Mutating a nanobody against a MmcQ/YjbR family protein

The target is a MmcQ/YjbR family DNA-binding protein from Eubacteriales.

Target sequence: MSYKDDIHKFIKENYNIEADYPWEKTPDYSVFRHNHNKKWFALVMNIEKKRLNIDVEENIDIINLKCPPELIGSLRSKKGILPAYHMNKEHWITVLLDGTYPLENIYDLIEISYDLTK

Starting nanobody (VHH), numbered sequentially along the chain: ELQLVESGGGLVQAGGSLTVSCAASGFNINYFTMGWSRQAPGKERELVAYITSDGDTNYEDTVKGRFTISRDNAKNTLYLQMNSLKPEDTAMYYCARKRSVLGPTWYWGQGTQVTVSG

The predicted pose of the binder on its target:
């Protein structure tokens, strides 16, 4: 199971922002960006688990979110939060969308990323 | 910006009823666990009731059967209906939103005073 659709709905309902799909080669990858400054605050991808150093041949939905550097250490200690995939690890985190990390807490993290980038 | 503004407190006689309200802004309350806490003079703050995003409610034992938490998602407003009030219910009542990813666990407002006289 995946929280991907829940996240799209949350962002649309709270910020009136639709996903962008900027990559032809990975058309399911979505970016959420502020309307006024175009900065990215969330990126949703489907990737192989091995790219997260999980030795299982399965894909997983993830979200990348910007985070205050002072909180990254404590956040990365939580199950379902990993060092940022493909983003600056000092400013971003990766969150698994498979139910390992609670959905309500993911909404909190989205709000933090949104506020940091506005 | 996240704001929780409580209202509806006042002076009420023992056995009476009172409803306190909390207007939320900057987020939609339907996505989060919302609650009421209270703090009497010289005592620690205690969680009185909460309602989850799914609508499940929980009450502290001393108020169960007398207090009812509810919300109006369209008005983005949380309520606490307090019946059969006792002098020991005298406290500052705070609207709260669960914030599990930032310490402390809850974000809360300025409060509204409820005073129950004998």
């Amino acid at each position: 199971m995946s929280y991907k659709d829940d996240i799209h709905k949350f962002i649309k309902e709270n910020y009136n922002i639709e996903a962008d799909y900027p990559w032809e080669k990975t058309p399911d990858y979505s970016v959420f960006r502020h309307n006024h400054n175009k900065k990215w605050f969330a990126l949703v991808m489907n990737i192989e688990k091995k790219r997260l150093n999980i030795d299982v041949e399965e894909n997983i939905d993830i979200i990348n979110l910007k985070c205050p550097p002072e909180l990254i250490g404590s956040l990365r200690s939580k199950k379902g939060i990993l060092p940022a995939y493909h983003m600056n690890k000092e400013h971003w985190i990766t969150v698994l969308l498979d139910g390992t990390y609670p959905l309500e807490n993911i909404y909190d993290l989205i709000e933090i990323s949104y506020d940091l980038t506005k | 910006e996240l704001q929780l503004v409580e209202s509806g407190g006042g002076l009420v006689q023992a056995g009476g009823s009172l409803t306190v309200s909390c207007a939320a802004s900057g987020f939609n309350i339907n996505y989060f666990t919302m609650g009421w806490s209270r703090q009497a003079p010289g005592k620690e703050r205690e969680l009185v009731a909460y309602i989850t995003s799914d609508g499940d409610t929980n009450y502290e034992d001393t108020v169960k059967g007398r207090f009812t938490i509810s919300r109006d998602n369209a008005k983005n407003t949380l309520y606490l209906q307090m019946n059969s009030l006792k002098p020991e219910d005298t406290a500052m009542y705070y609207c709260a939103r669960k914030r599990s990813v930032l310490g402390p666990t809850w974000y809360w407002g300025q409060g509204t005073q409820v005073t129950v006289s004998g």

All structures and effects on binding are a prediction model's presumably reasonable guesses, and none has been measured.

1. L102M, in the binder's CDR3, is predicted to be neutral. The leucine lies against target L71 and I112, whereas methionine keeps only L71. Both side chains are hydrophobic and similar in size, which may be why the exchange is tolerated. The starting design remains the parent sequence.

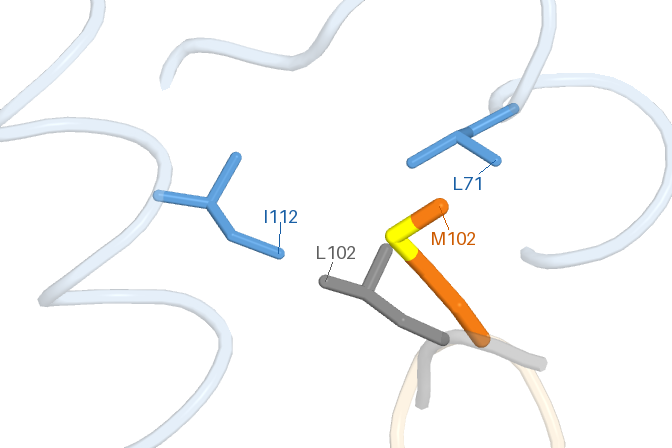
L102M beside target L71 and I112, with the old side chain in gray, the new one in orange and target residues in blue. Here and below, any dashes link polar atoms that lie close in one sampled model; the description keeps to bonds found in a majority of the models.

2. The CDR1 mutation F27N leaves predicted binding about the same. Phenylalanine only grazes target N14 and E111, while asparagine rests against N14 and Y15 and hydrogen bonds to Y15 and E111. The added contacts bring no evident gain, perhaps because polar groups must give up bonds to water to form them. F27 stays.

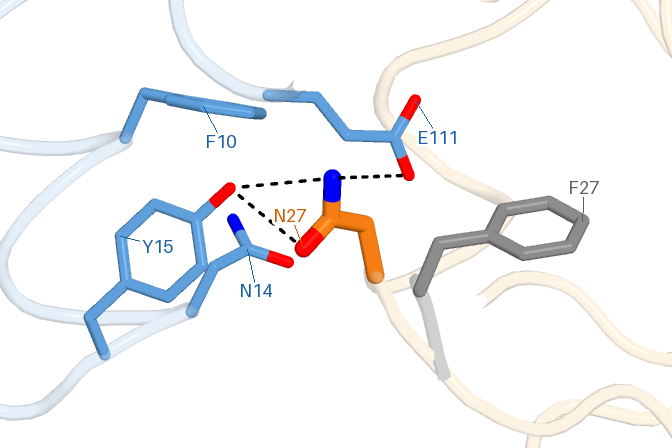
F27N with target F10, N14, Y15 and E111.

3. T33K, also in CDR1, is predicted to weaken binding. Threonine hydrogen bonds to target E104 through both its backbone and its side chain, and lysine retains only the backbone bond. Despite the opposite charges, no salt bridge appears. The long lysine probably cannot place its amine where the threonine hydroxyl sits, and the mutation is dropped.

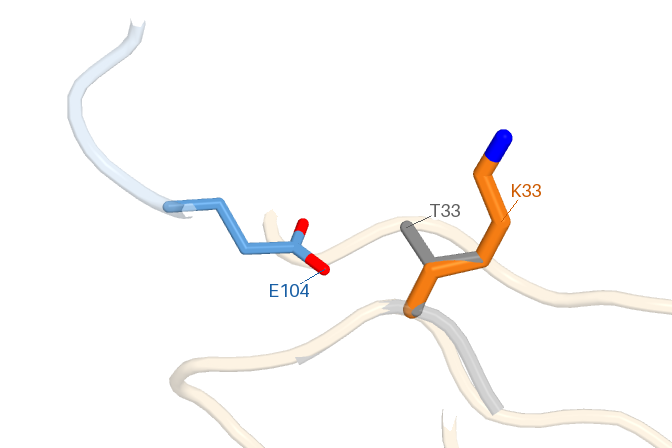
T33K next to target E104.

4. For Y31L in CDR1, the predicted effect is negative. Leucine preserves the tyrosine's contacts with target F10 and Y107 but loses its hydrogen bond to target E13, which now bonds to binder N28. Either the missing hydroxyl or the missing ring could matter, since a smaller, branched side chain offers less flat surface to aromatic neighbors. The parent sequence is unchanged.

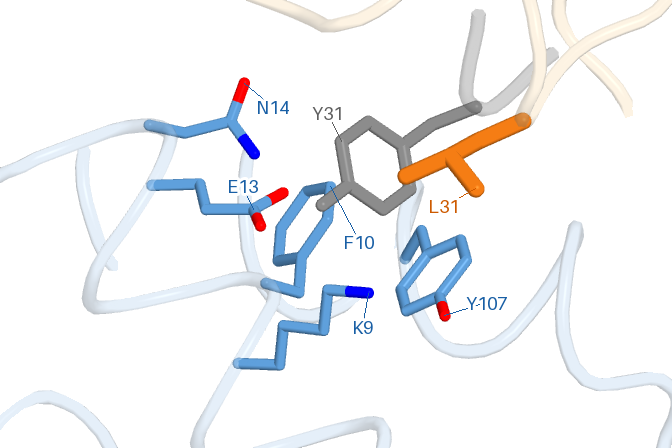
Y31L among target K9, F10, E13, N14 and Y107.

5. R97D reverses a charge in CDR3 and is computed to be strongly unfavorable. In the parent sequence, the arginine forms salt bridges with D108 and E111 on a target helix. The mutant cannot be placed reliably on the target, so its contacts are unknown, but an aspartate would be expected to lose those bridges and repel the acidic patch. R97 is retained.

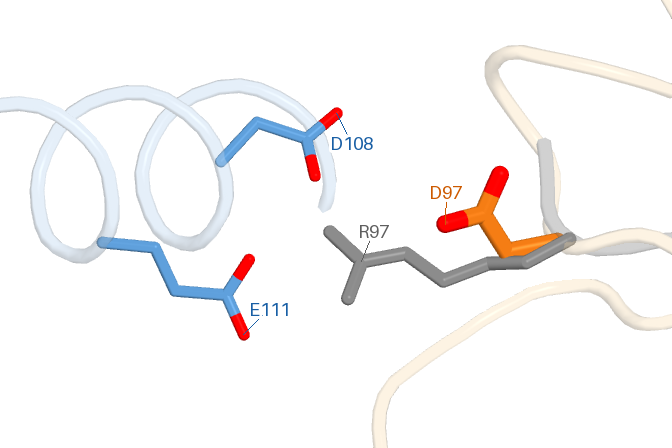
R97D laid onto the parent's pose, with target D108 and E111.

6. This design combines T33Y in CDR1 with K98L in CDR3 and is predicted to impair binding severely. Binder T33 normally hydrogen bonds to target E104, while K98 only brushes target E104 and D108. No dependable bound arrangement emerges for the mutant. A bulky ring may crowd E104, and removing a positive charge near acidic residues may add to the cost, but the effects cannot be separated. Neither mutation is kept.

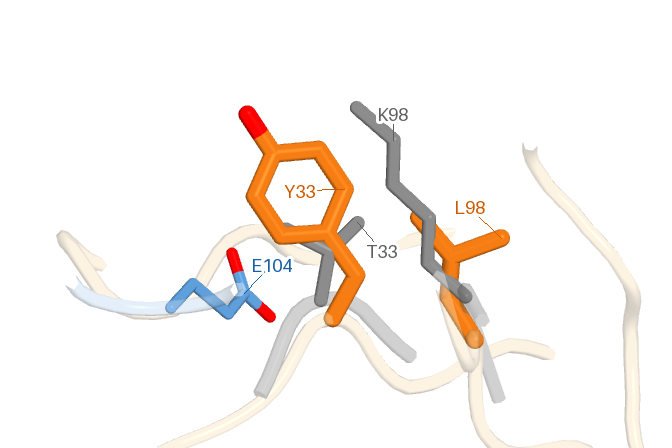
T33Y and K98L, shown with target E104.

7. Together, F32V in CDR1 and R99L in CDR3 are predicted to be highly deleterious. The parent's F32 nestles against target F10, E104 and Y107, and its R99 makes marginal contact with target D108 and I112. The mutant's placement is too uncertain to interpret. Shrinking the well-packed ring could leave a gap, although the lost charge may also contribute. Both mutations are discarded.

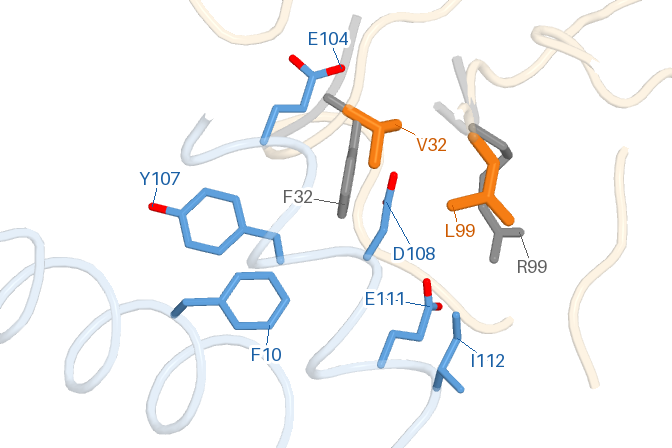
F32V and R99L with target F10, E104, Y107, D108, E111 and I112.

8. F32Y adds just a hydroxyl to this CDR1 ring, and the predicted effect is strongly negative. With no trustworthy model of the mutant complex, the explanation has to come from the parent. There, target F10, E104 and Y107 flank the phenylalanine, possibly leaving neither room nor a suitable partner for a polar tip. F32 stays.

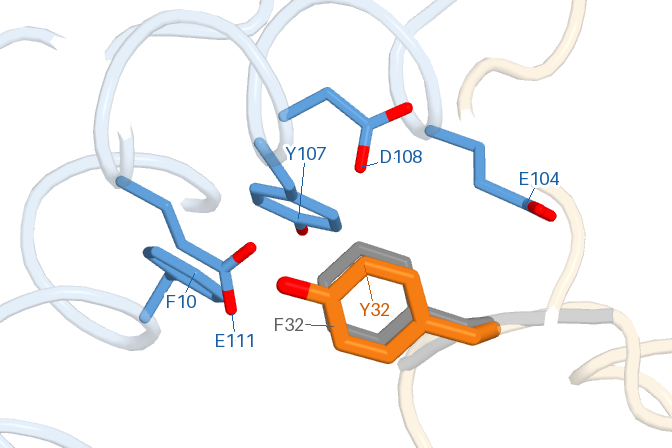
F32Y superimposed on the parent's pose, with target F10, E104, Y107, D108 and E111.

9. Pairing F27S in CDR1 with R97K in CDR3 is computed to make little difference. Serine replaces the phenylalanine's glancing contacts with a hydrogen bond to target E111. Lysine keeps the salt bridge to E111 but loses the one to target D108, and binder F32 gains contact with both of these acidic residues. Gains and losses may cancel, or each mutation may be mild alone. The parent sequence stands.

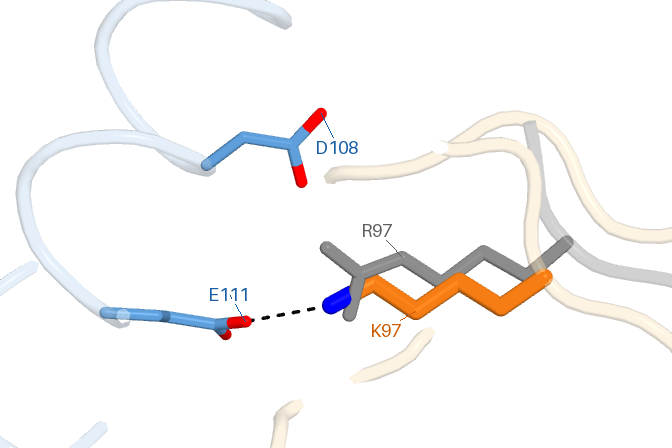
R97K facing target D108 and E111.

10. T33E in CDR1 is predicted to weaken binding greatly. The backbone hydrogen bond to target E104 survives, but the side-chain bond is lost, as it is with lysine. Glutamate also brings a negative charge close to E104, and repulsion plausibly explains why it fares so poorly. The design is set aside.

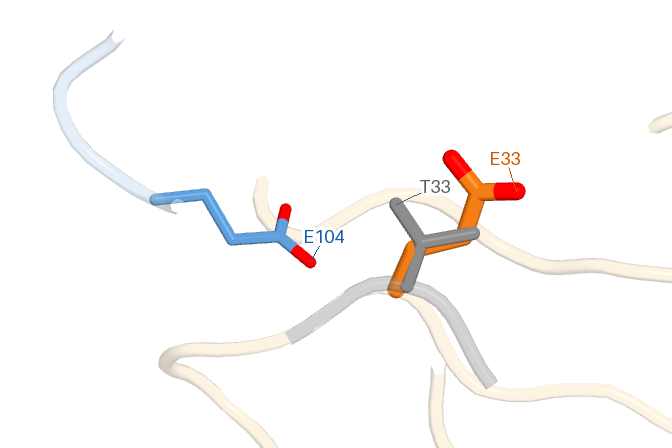
T33E alongside target E104.

11. Y31F in CDR1 is predicted to improve binding. Phenylalanine gives up the hydrogen bond to target E13 but keeps F10 and Y107, and its packing now extends to target K9, E13 and N14. Read alongside Y31L, this suggests that the ring is the useful part of the tyrosine, and that without the hydroxyl it settles more fully against the target helix. Y31F enters the parent sequence.

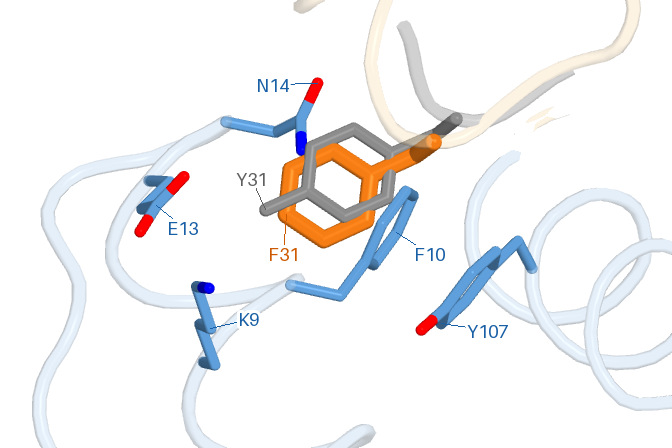
Y31F among target K9, F10, E13, N14 and Y107.

12. The adjacent CDR3 mutations R99F and S100G are computed to be favorable. In the current parent, R99 lies against target D108 and I112, and phenylalanine keeps only D108. Glycine preserves the serine's backbone hydrogen bond to D108 and adds one to target N105. Elsewhere, binder V101 reaches target L75, while binder F32 loses contact with target E104. Glycine's flexibility may let the loop seat itself better, but neither mutation is tested alone. Both are carried forward.

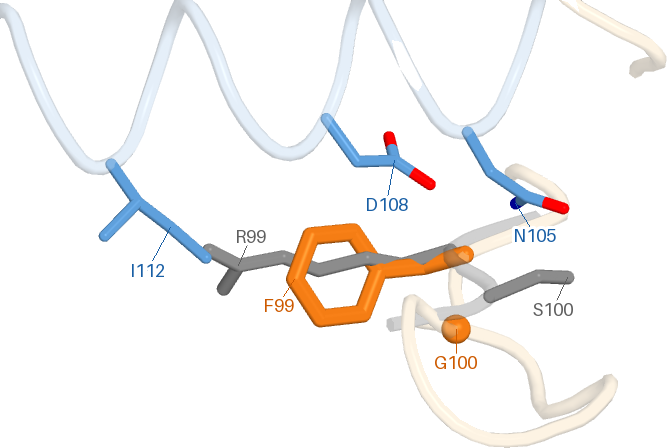
R99F and S100G with target N105, D108 and I112.

13. With T33V in CDR1 and S53V in CDR2, the predicted effect is strongly negative. Position 33 loses both its side-chain and backbone hydrogen bonds to target E104 and now scarcely reaches it. Position 53 only skims E104 before and after. Valine has nearly the shape of threonine without its hydroxyl, so lost hydrogen bonding is a likely cause, though a cost from S53V cannot be excluded. Neither is adopted.

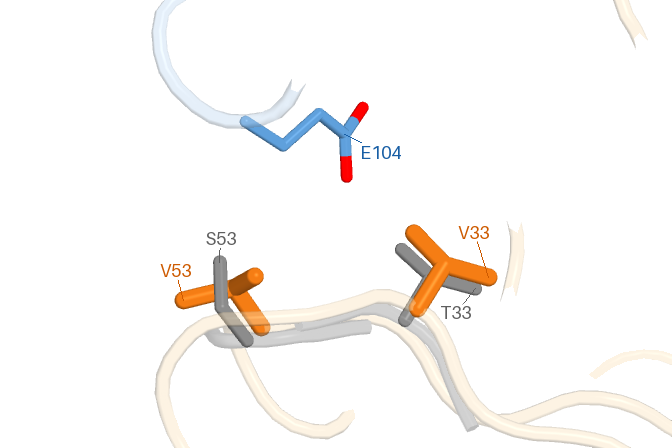
T33V and S53V near target E104.

14. N28R in CDR1 is predicted to strengthen binding. The backbone hydrogen bond to target N14 persists, and the longer side chain now lies along target E13 and N14. This added packing probably accounts for the gain. A positive charge may also suit the neighborhood of E13, although no salt bridge is modelled. N28R joins the parent sequence.

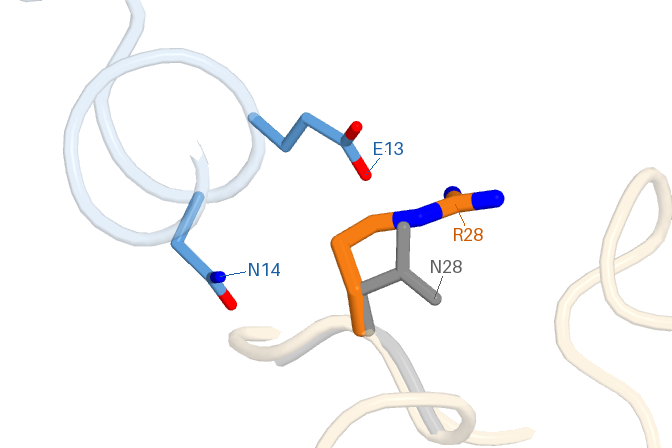
N28R beside target E13 and N14.

15. The CDR1 mutation T33H is computed to be unfavorable. Histidine maintains the backbone and side-chain hydrogen bonds to target E104 and even adds packing against it, so the contacts do not explain the result. A hydrogen bond alone seems insufficient here, and threonine's compact shape may matter too. T33 is retained.

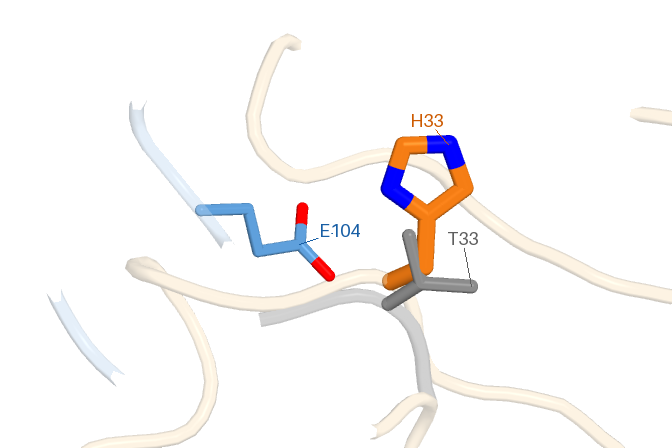
T33H next to target E104.

16. A design carrying F31V in CDR1 and R97K in CDR3 is predicted to impair binding substantially. Valine still touches target F10 and Y107 but loses K9 and E13, and lysine bridges to target D108 but not E111. The backbone hydrogen bonds from binder R28 to target N14 and from binder G100 to target D108 also disappear. New contacts of binder F32, F99 and V101, with target D108, I112 and N105 respectively, do not compensate. The earlier results with Y31L and with F27S plus R97K cast suspicion on the lost ring, but this design does not isolate it. Both mutations are dropped.

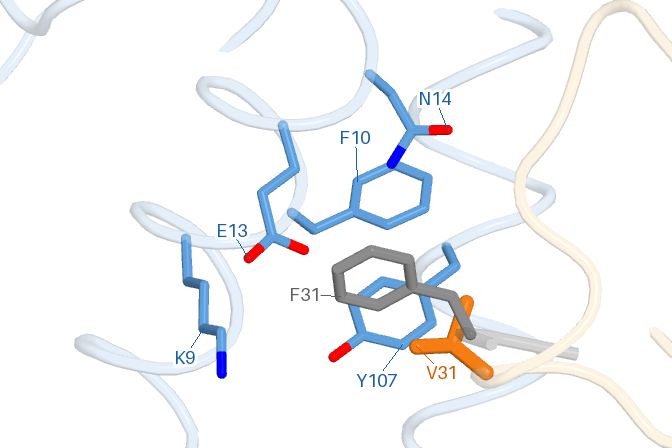
F31V among target K9, F10, E13, N14 and Y107.

The best design overall is design 14, which carries N28R, Y31F, R99F and S100G. It is predicted to bind far better than the starting nanobody, and its interface is modelled with confidence.

Final sequence: ELQLVESGGGLVQAGGSLTVSCAASGFRINFFTMGWSRQAPGKERELVAYITSDGDTNYEDTVKGRFTISRDNAKNTLYLQMNSLKPEDTAMYYCARKFGVLGPTWYWGQGTQVTVSG

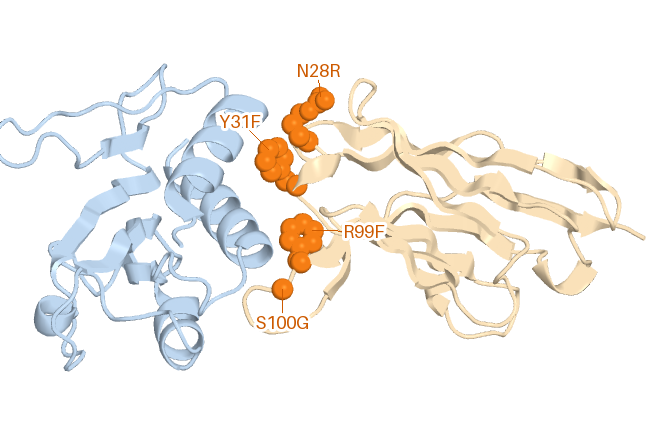
The whole final complex, with the target in pale blue, the binder in pale orange and the side chains that differ from the start as orange spheres.

The predictions favor a binder that uses CDR1 and CDR3 to cover a largely helical surface with aromatic, acidic and aliphatic patches. At the aromatic patch, target F10 and Y107, they favor phenylalanine at binder positions 31 and 32. Tyrosine does less well at both, especially 32, and every design with a smaller aliphatic residue at either position loses ground. Nearby, arginine at binder position 28 extends the packing along target E13 and N14.

The acidic patch appears to need well-placed polar partners. Threonine at binder position 33 holds target E104 through backbone and side chain, and no design with lysine, glutamate, histidine, tyrosine or valine there matches it. Binder position 97 favors a positive charge, with arginine spanning target D108 and E111 where lysine reaches only one or the other.

Further along CDR3, the favored pair F99 and G100 sits against target D108, and hydrophobic residues cover the aliphatic patch. In the final model, binder V101 contacts target L75, D108, L109 and I112, and binder L102 contacts target S74 and L75, while their backbones hydrogen bond to target Y101 and K78 respectively. Methionine at 102 and small polar residues at 27 are tolerated in the starting background without predicted benefit. The changes the predictions most discourage are acidic residues at binder positions 33 or 97, any other replacement of T33, a hydroxyl on F32, and removal of the rings at 31 and 32.